Side-chain changes in a minibinder designed against chloramphenicol acetyltransferase

Target, chloramphenicol acetyltransferase from Gammaproteobacteria: MFTEVGKFTSIAAAVRINPSNHPWWRPTLHHFTYRPGKYGLGENPSVLDDEVFSWREEDKVVIGHDVWIGHGAIILPGVTVGNGSIIGAGSVVTKDVPAYSIVVGNPARVLRPRFEDDSFGPRLEALAWWNWNDEQIAMALPLFQKDTREFLAYFENMQ

Starting binder, 93 residues: GYYIPEAISRTPLIIINEDDYDEPDEEDLAQAEELARQAYADRYGPDIAVNITAELDDDGNVTFYVYPADSDDPYGDGSLVVLVPFDDYDDAR

Predicted structure:
Amino acid sequence: MFTEVGKFTSIAAAVRINPSNHPWWRPTLHHFTYRPGKYGLGENPSVLDDEVFSWREEDKVVIGHDVWIGHGAIILPGVTVGNGSIIGAGSVVTKDVPAYSIVVGNPARVLRPRFEDDSFGPRLEALAWWNWNDEQIAMALPLFQKDTREFLAYFENMQ
Amino acid sequence: GYYIPEAISRTPLIIINEDDYDEPDEEDLAQAEELARQAYADRYGPDIAVNITAELDDDGNVTFYVYPADSDDPYGDGSLVVLVPFDDYDDAR
């Protein structure tokens, strides 16, 4: 099971991303049905259990750029977390998280947009500053320290 | 949980959750390295020769640093960090 994590994403302690599901339709939930060799109950054929492992391959998680995942949060299989979003501490994310939103709870729900001005998210994405090289980011540091409105005004006028 | 060092935050990261094994054995680690190599090839193409190094932490998580063979910078352009967590072991006991 795979998770992609974008650039400049911060993941706090005790976070769990894309935890493995167990095959709930089988007579037992137990791991021995798809990894029997680990328990002395058969061989572990490498491609063995096409049903379970193919099912899990459909559950990729994608975490965008500039995301903050709070302490102790859980991101369930198959979820996409949009750029610039915030996952509140202890949240259980069961569905996709829109870009530049703040979600909290179990199950997690959108609390509010990250920015009062909802144009800021799309404008930051258009700049795609997370693709800037190290020299560009270092030179831009004084502007990263400003309000997002000032940052956008400066860099959008240079394009 | 995961710790992502400051330098890794600017490098693309892939997390590959293995099954919830107690502790990775040598075969598990070899399989994880092959997955890391494949993740690199899927992202950057199959024809790039790479260096790969690994760090195992105290919780059983393995971090692979995969980067172009002509580079000595595991965080530079064309690099990929692949985290393979095996750390659910203690929570299961």
């Amino acid at each position: 099971m795979f998770t992609e994590v974008g650039k400049f994403t911060s993941i706090a302690a005790a976070v769990r991303i894309n935890p493995s599901n167990h095959p709930w339709w089988r007579p037992t939930l137990h791991h021995f049905t798809y990894r029997p060799g680990k328990y002395g109950l058969g061989e572990n054929p490498s491609v063995l259990d096409d049903e379970v492992f193919s099912w899990r391959e459909e559950d990729k998680v994608v975490i965008g750029h500039d995301v903050w995942i709070g302490h102790g949060a859980i991101i369930l299989p198959g979820v996409t977390v949009g750029n610039g979003s915030i996952i509140g501490a202890g949240s259980v994310v069961t569905k996709d998280v829109p870009a530049y939103s703040i979600v909290v709870g179990n199950p997690a729900r959108v609390l509010r947009p990250r920015f009062e001005d909802d144009s800021f998210g799309p404008r930051l994405e258009a700049l795609a500053w997370w693709n800037w090289n190290d020299e560009q980011i270092a030179m831009a540091l004084p502007l990263f320290q400003k309000d997002t409105r000032e940052f956008l005004a400066y860099f959008e006028n240079m394009q | 949980g995961y710790y992502i060092p400051e330098a890794i935050s600017r490098t693309p990261l892939i997390i590959i959750n293995e099954d919830d094994y107690d502790e990775p054995d040598e075969e598990d680690l070899a399989q994880a390295e092959e997955l890391a190599r494949q993740a690199y090839a899927d992202r950057y193409g199959p024809d790039i020769a790479v260096n790969i190094t690994a760090e195992l932490d105290d919780d059983g998580n393995v971090t692979f640093y995969v980067y172009p063979a002509d580079s000595d910078d595991p965080y530079g352009d064309g690099s990929l960090v692949v985290l393979v967590p095996f750390d659910d072991y203690d929570d299961a006991r």

All structures and all gains, losses and ties reported here are computed, not measured. At the start, the binder's first strand pairs with the target's N-terminal strand, through backbone hydrogen bonds from binder L13, I15 and N17 to target V5, T3 and M1. Acidic binder loops meet target R16, R35, K38 and R56. Changed positions always belong to the binder, and the working design is the best one so far.

Mutant 1. Consider Y to F at position 2 with N to F at 17, which is predicted to worsen binding. In the working design, Y2 rests on target R16, while N17 pairs with target M1 and hydrogen-bonds to the backbone of target I17. Both changes remove polar groups, which may matter, but the mutant has no reliable modelled pose. It is dropped.

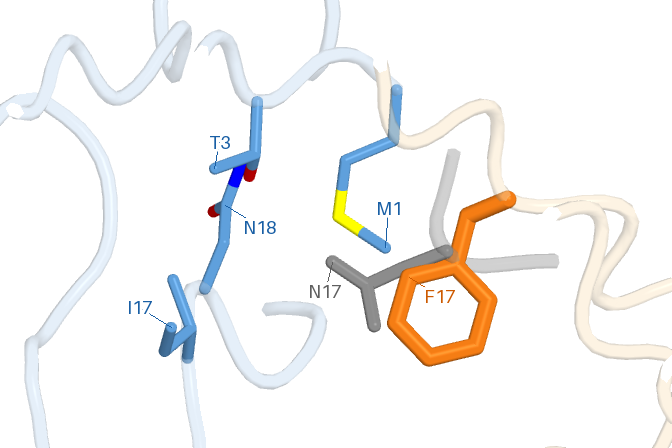
N to F at 17 near target M1, T3, I17 and N18, with the old side chain gray, the new orange and the target blue. Each close-up shows one of several predicted models, with close polar atoms joined by dashes; the description keeps to bonds found in a majority of the models.

Mutant 2. The variant with I to M at 15, E to A at 18, D to L at 25 and D to H at 88 is, as modelled, a far weaker binder and is discarded. Its pose is uncertain. It gives up the branched I15, which lay against target T3 and V5, and three acids, including a salt-bridge partner of target R16. Poorer strand packing or lost charge pairing could be responsible.

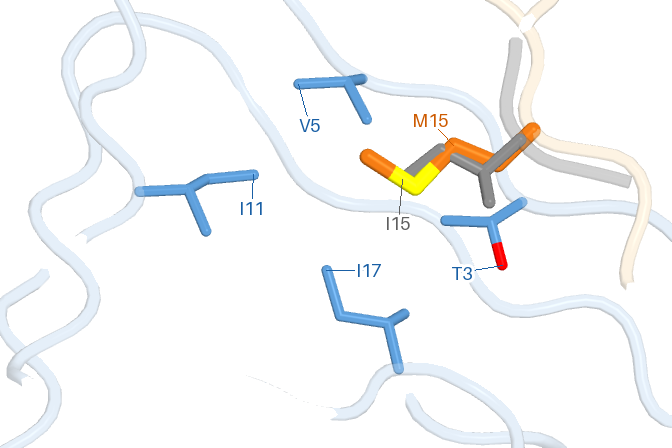
I to M at 15 near target T3, V5, I11 and I17.

Mutant 3. A to I at 7 with I to H at 8 amounts to a neutral change in predicted binding. Neither loop position touches the target consistently before or after, although binder P12 loses its contact with target K7. The working design stands.

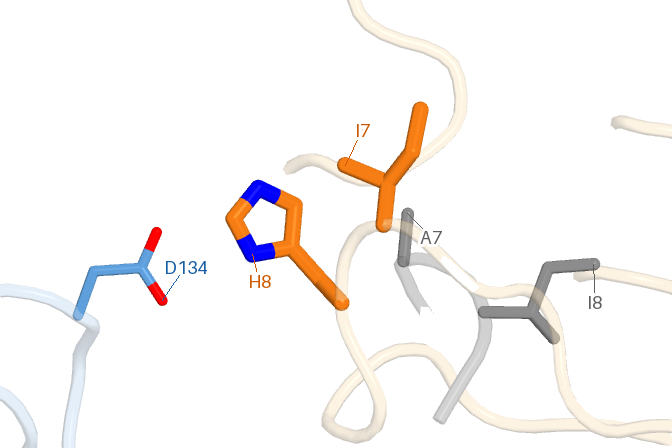
A to I at 7 and I to H at 8 with target D134, the old binder overlaid on the new pose.

Mutant 4. The predicted effect of A to I at 7, T to A at 11, L to V at 13 and V to F at 84 is stronger binding. I7 now packs against target I11 and forms a backbone hydrogen bond with it. V13, a good strand former, keeps the contacts with target V5. A11 only grazes the target, and F84 makes no stable contact. The added nonpolar packing plausibly helps, but I7 lacked it in mutant 3, so it seems to depend on the accompanying changes. All four are carried forward.

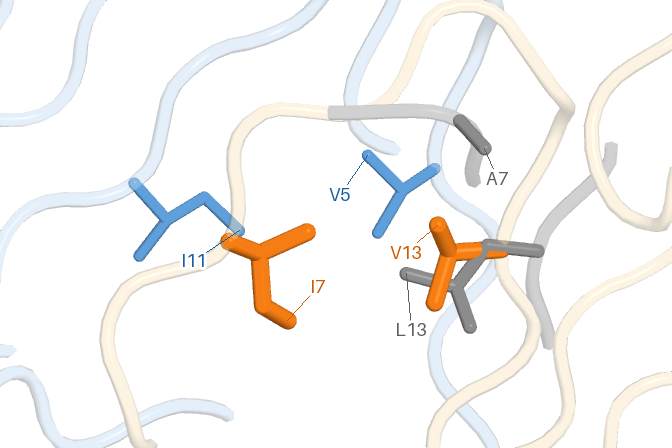
L to V at 13 and A to I at 7 with target V5 and I11.

Mutant 5. Judged against the working design, I to T at 4, E to A at 6, R to K at 10 and N to Y at 17 leave predicted binding about level, and are not kept. T4 loses nonpolar packing but holds its backbone bond to target V15, and A6 touches target A12 and A13. K10 preserves the salt bridge to target D134. Y17 still pairs with target M1, so an aromatic ring there is probably not enough to explain mutant 1.

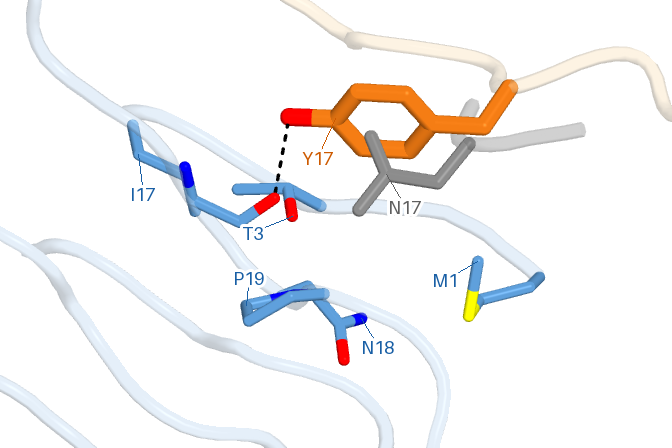
N to Y at 17 near target M1, T3, I17 and N18.

Mutant 6. With I to N at 7, P to D at 12, I to T at 14 and D to N at 73, computed affinity falls steeply. N7 loses the hold on target I11, T14 only brushes target T3 and E4, and the pose shifts. D12 gains a salt bridge to target K7, and N73 removes a like charge near target D134, but these apparently cannot offset the lost packing and backbone bonds. The mutant is rejected.

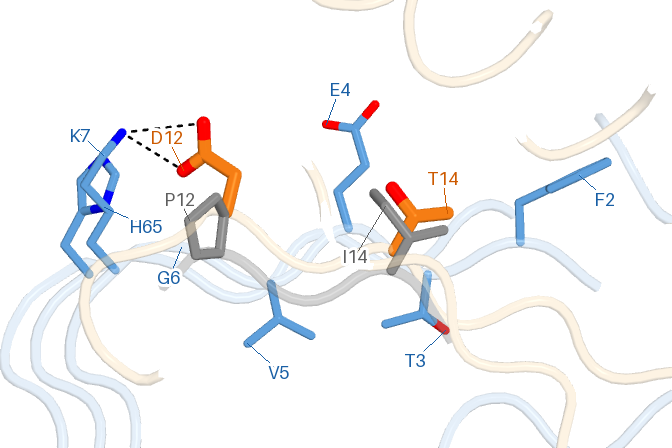
P to D at 12 and I to T at 14 beside target residues F2 to K7.

Mutant 7. Consider E to R at 18 with D to E at 20, which tends to leave predicted binding alone. Position 18 has no lasting contact either way. The longer E20 gives up the salt bridge to target K38 and just reaches target R35, suggesting that this bridge is dispensable. Neither change is kept.

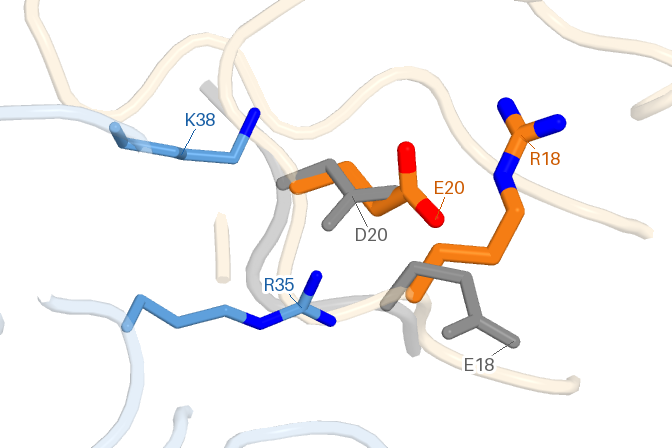
D to E at 20 and E to R at 18 with target R35 and K38.

Mutant 8. The variant with I to H at 8 and P to N at 85, modelled with the target, appears to bind more strongly. H8 lightly touches target T9 and S10, as I8 did, and now also I11. N85 has no regular target contact. Binder Y21 gains packing on target Y39, while binder I14 loses it on target E4. These small differences do not clearly explain the gain. Both changes enter the working design.

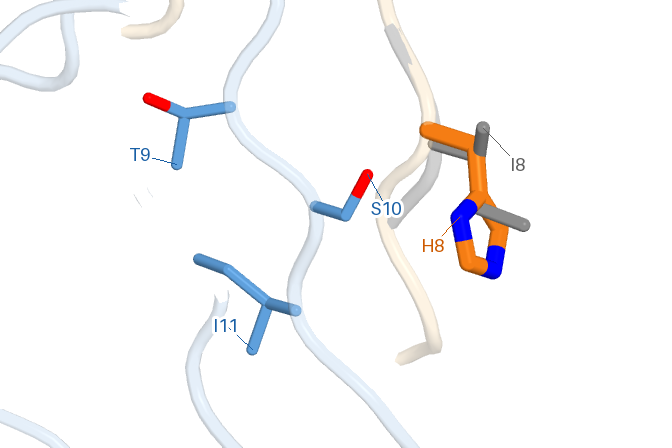
I to H at 8 near target T9, S10 and I11.

Mutant 9. For D to E at 19 with D to S at 88, the predicted result is a tie. E19 keeps the salt bridges to target R35 and R56 and adds a hydrogen bond to target S20, while position 88 is out of contact. Binder D20 gains a bridge to target R35 as Y21 loses its packing, perhaps an even trade. The working design is unchanged.

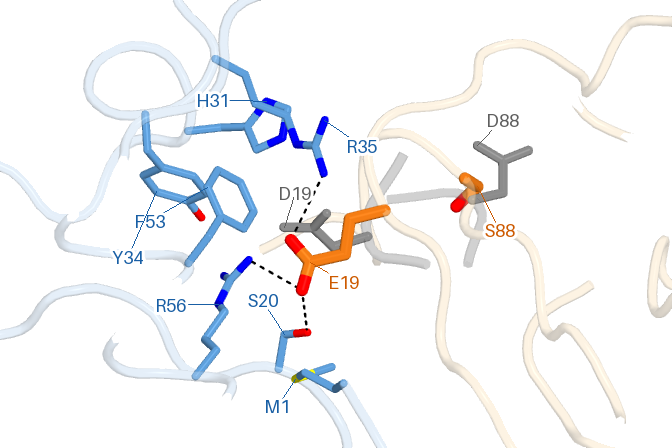
D to E at 19 near target S20, R35, F53 and R56.

Mutant 10. E to D at 26 with L to Q at 56 is expected to make binding neither stronger nor weaker. These helix and strand positions make no steady target contact in either form, which probably explains the tolerance. Neither change is adopted.

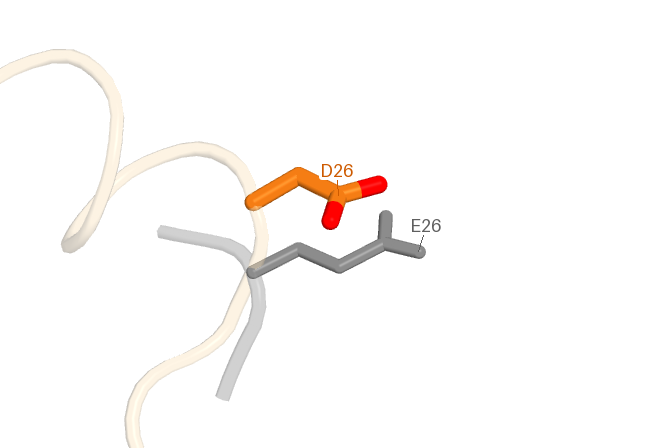
E to D at 26, with no target residue close enough to draw.

Mutant 11. Relative to the working design, A to L at 39 with A to G at 92 confers no clear change in predicted binding. The larger L39 just reaches from its helix to target F2, and G92 remains out of contact. The mutant is set aside.

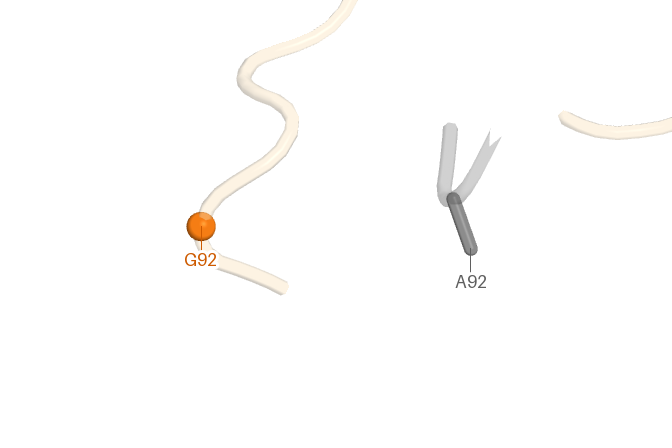
A to G at 92, the old binder overlaid on the new pose, with no target residue close enough to draw.

Mutant 12. With D to E at 19 and A to G at 92, computed affinity roughly matches the working design, which is retained. E19 bridges to target R56 and contacts target M1 and S20, but gives up R35. Binder D20 moves from target K38 to H31 and R35. The loop seems to swap partners without net benefit.

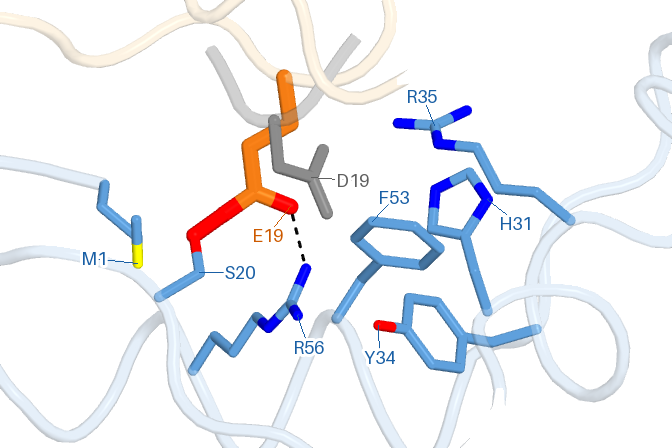
D to E at 19 near target M1, S20, R35 and R56.

Mutant 13. Consider V to M at 13 with L to I at 83, which has little effect on predicted binding and is not kept. M13 maintains the backbone bond and packing with target V5, as leucine and valine did, so this position seems to accept several nonpolar shapes. I83 makes no stable target contact.

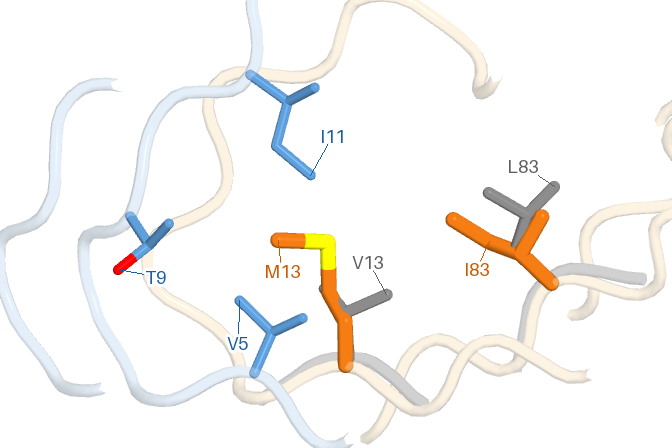
V to M at 13 and L to I at 83 with target V5, T9 and I11.

Mutant 14. The variant with D to W at 20, Y to R at 21, N to P at 85 and Y to Q at 89 is modelled as a weaker binder and is dropped. W20 loses the bridge to target K38. R21 scarcely touches that lysine, whereas Y21 lay against target H31, K38 and Y39. Binder D19 also loses its bridge to target R56. A less acidic loop probably suits this basic patch poorly, though undoing N85 may contribute. Positions 85 and 89 stay out of contact.

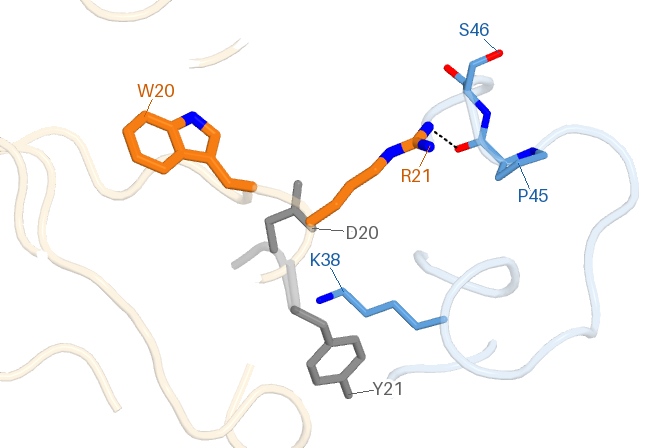
Y to R at 21 and D to W at 20 near target K38, P45 and S46, the old binder overlaid on the new pose.

Mutant 15. I to T at 14, Y to Q at 21, D to K at 77 and Y to S at 89 add up to a predicted setback, and none is kept. T14 gains a hydrogen bond to target E4, but Q21 loses the aromatic packing, and S89 has no contact. K77 loses the contacts D77 made with target N133 and D134, despite a charge that should complement D134. Salt bridges to target R35 and K38 also disappear. No single loss can be blamed.

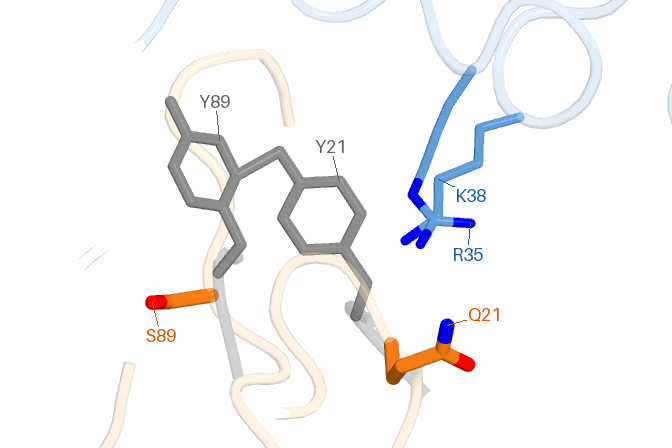
Y to Q at 21 and Y to S at 89 with target R35 and K38, the old binder overlaid on the new pose.

Mutant 16. The computed effect of D to E at 19, E to D at 26, A to L at 39 and Y to D at 75 is tighter binding. E19 contacts target M1, S20 and R56, binder D20 bridges to target R35, and L39 packs against target F2. Binder Y21 loses its packing, so those contacts appear replaceable. D26 and D75 have no steady target contact. The first three changes each appeared in neutral mutants, so the gain may come from D75 or from the combination. All four are kept.

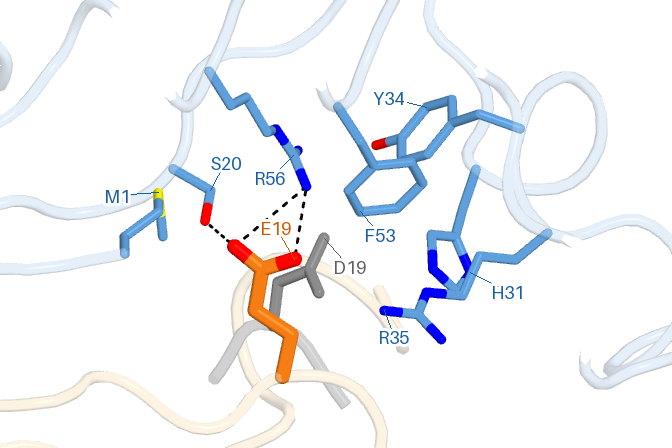
D to E at 19 near target M1, S20, R35 and R56.

Mutant 16 is the best design overall. It combines the changes of mutants 4, 8 and 16, and is predicted to bind far better than the starting binder, with a confidently modelled interface.

Final binder: GYYIPEIHSRAPVIIINEEDYDEPDDEDLAQAEELARQLYADRYGPDIAVNITAELDDDGNVTFYVYPADSDDPDGDGSLVVLFNFDDYDDAR

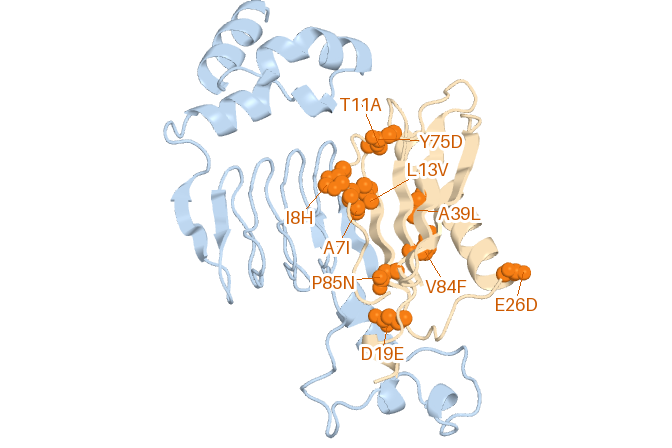
The final complex, with the target pale blue, the binder pale orange and side chains that differ from the start as orange spheres.

The predictions favor a binder strand that pairs with target M1, T3 and V5 through positions 17, 15 and 13. Position 13 accepts several nonpolar side chains, while I15 is best left in place. Nonpolar residues at 14, 16 and 39 cover target F2, and I4 and I7 pack on target I11. The models also favor a basic residue at 10 for target D134, acids at 19 and 20 for target R56 and R35, and retaining D77 beside target N133 and D134. They weigh against making positions 7 and 14 polar, replacing Y21 with arginine or glutamine, and removing several acids at once, although each of these was tested only alongside other changes.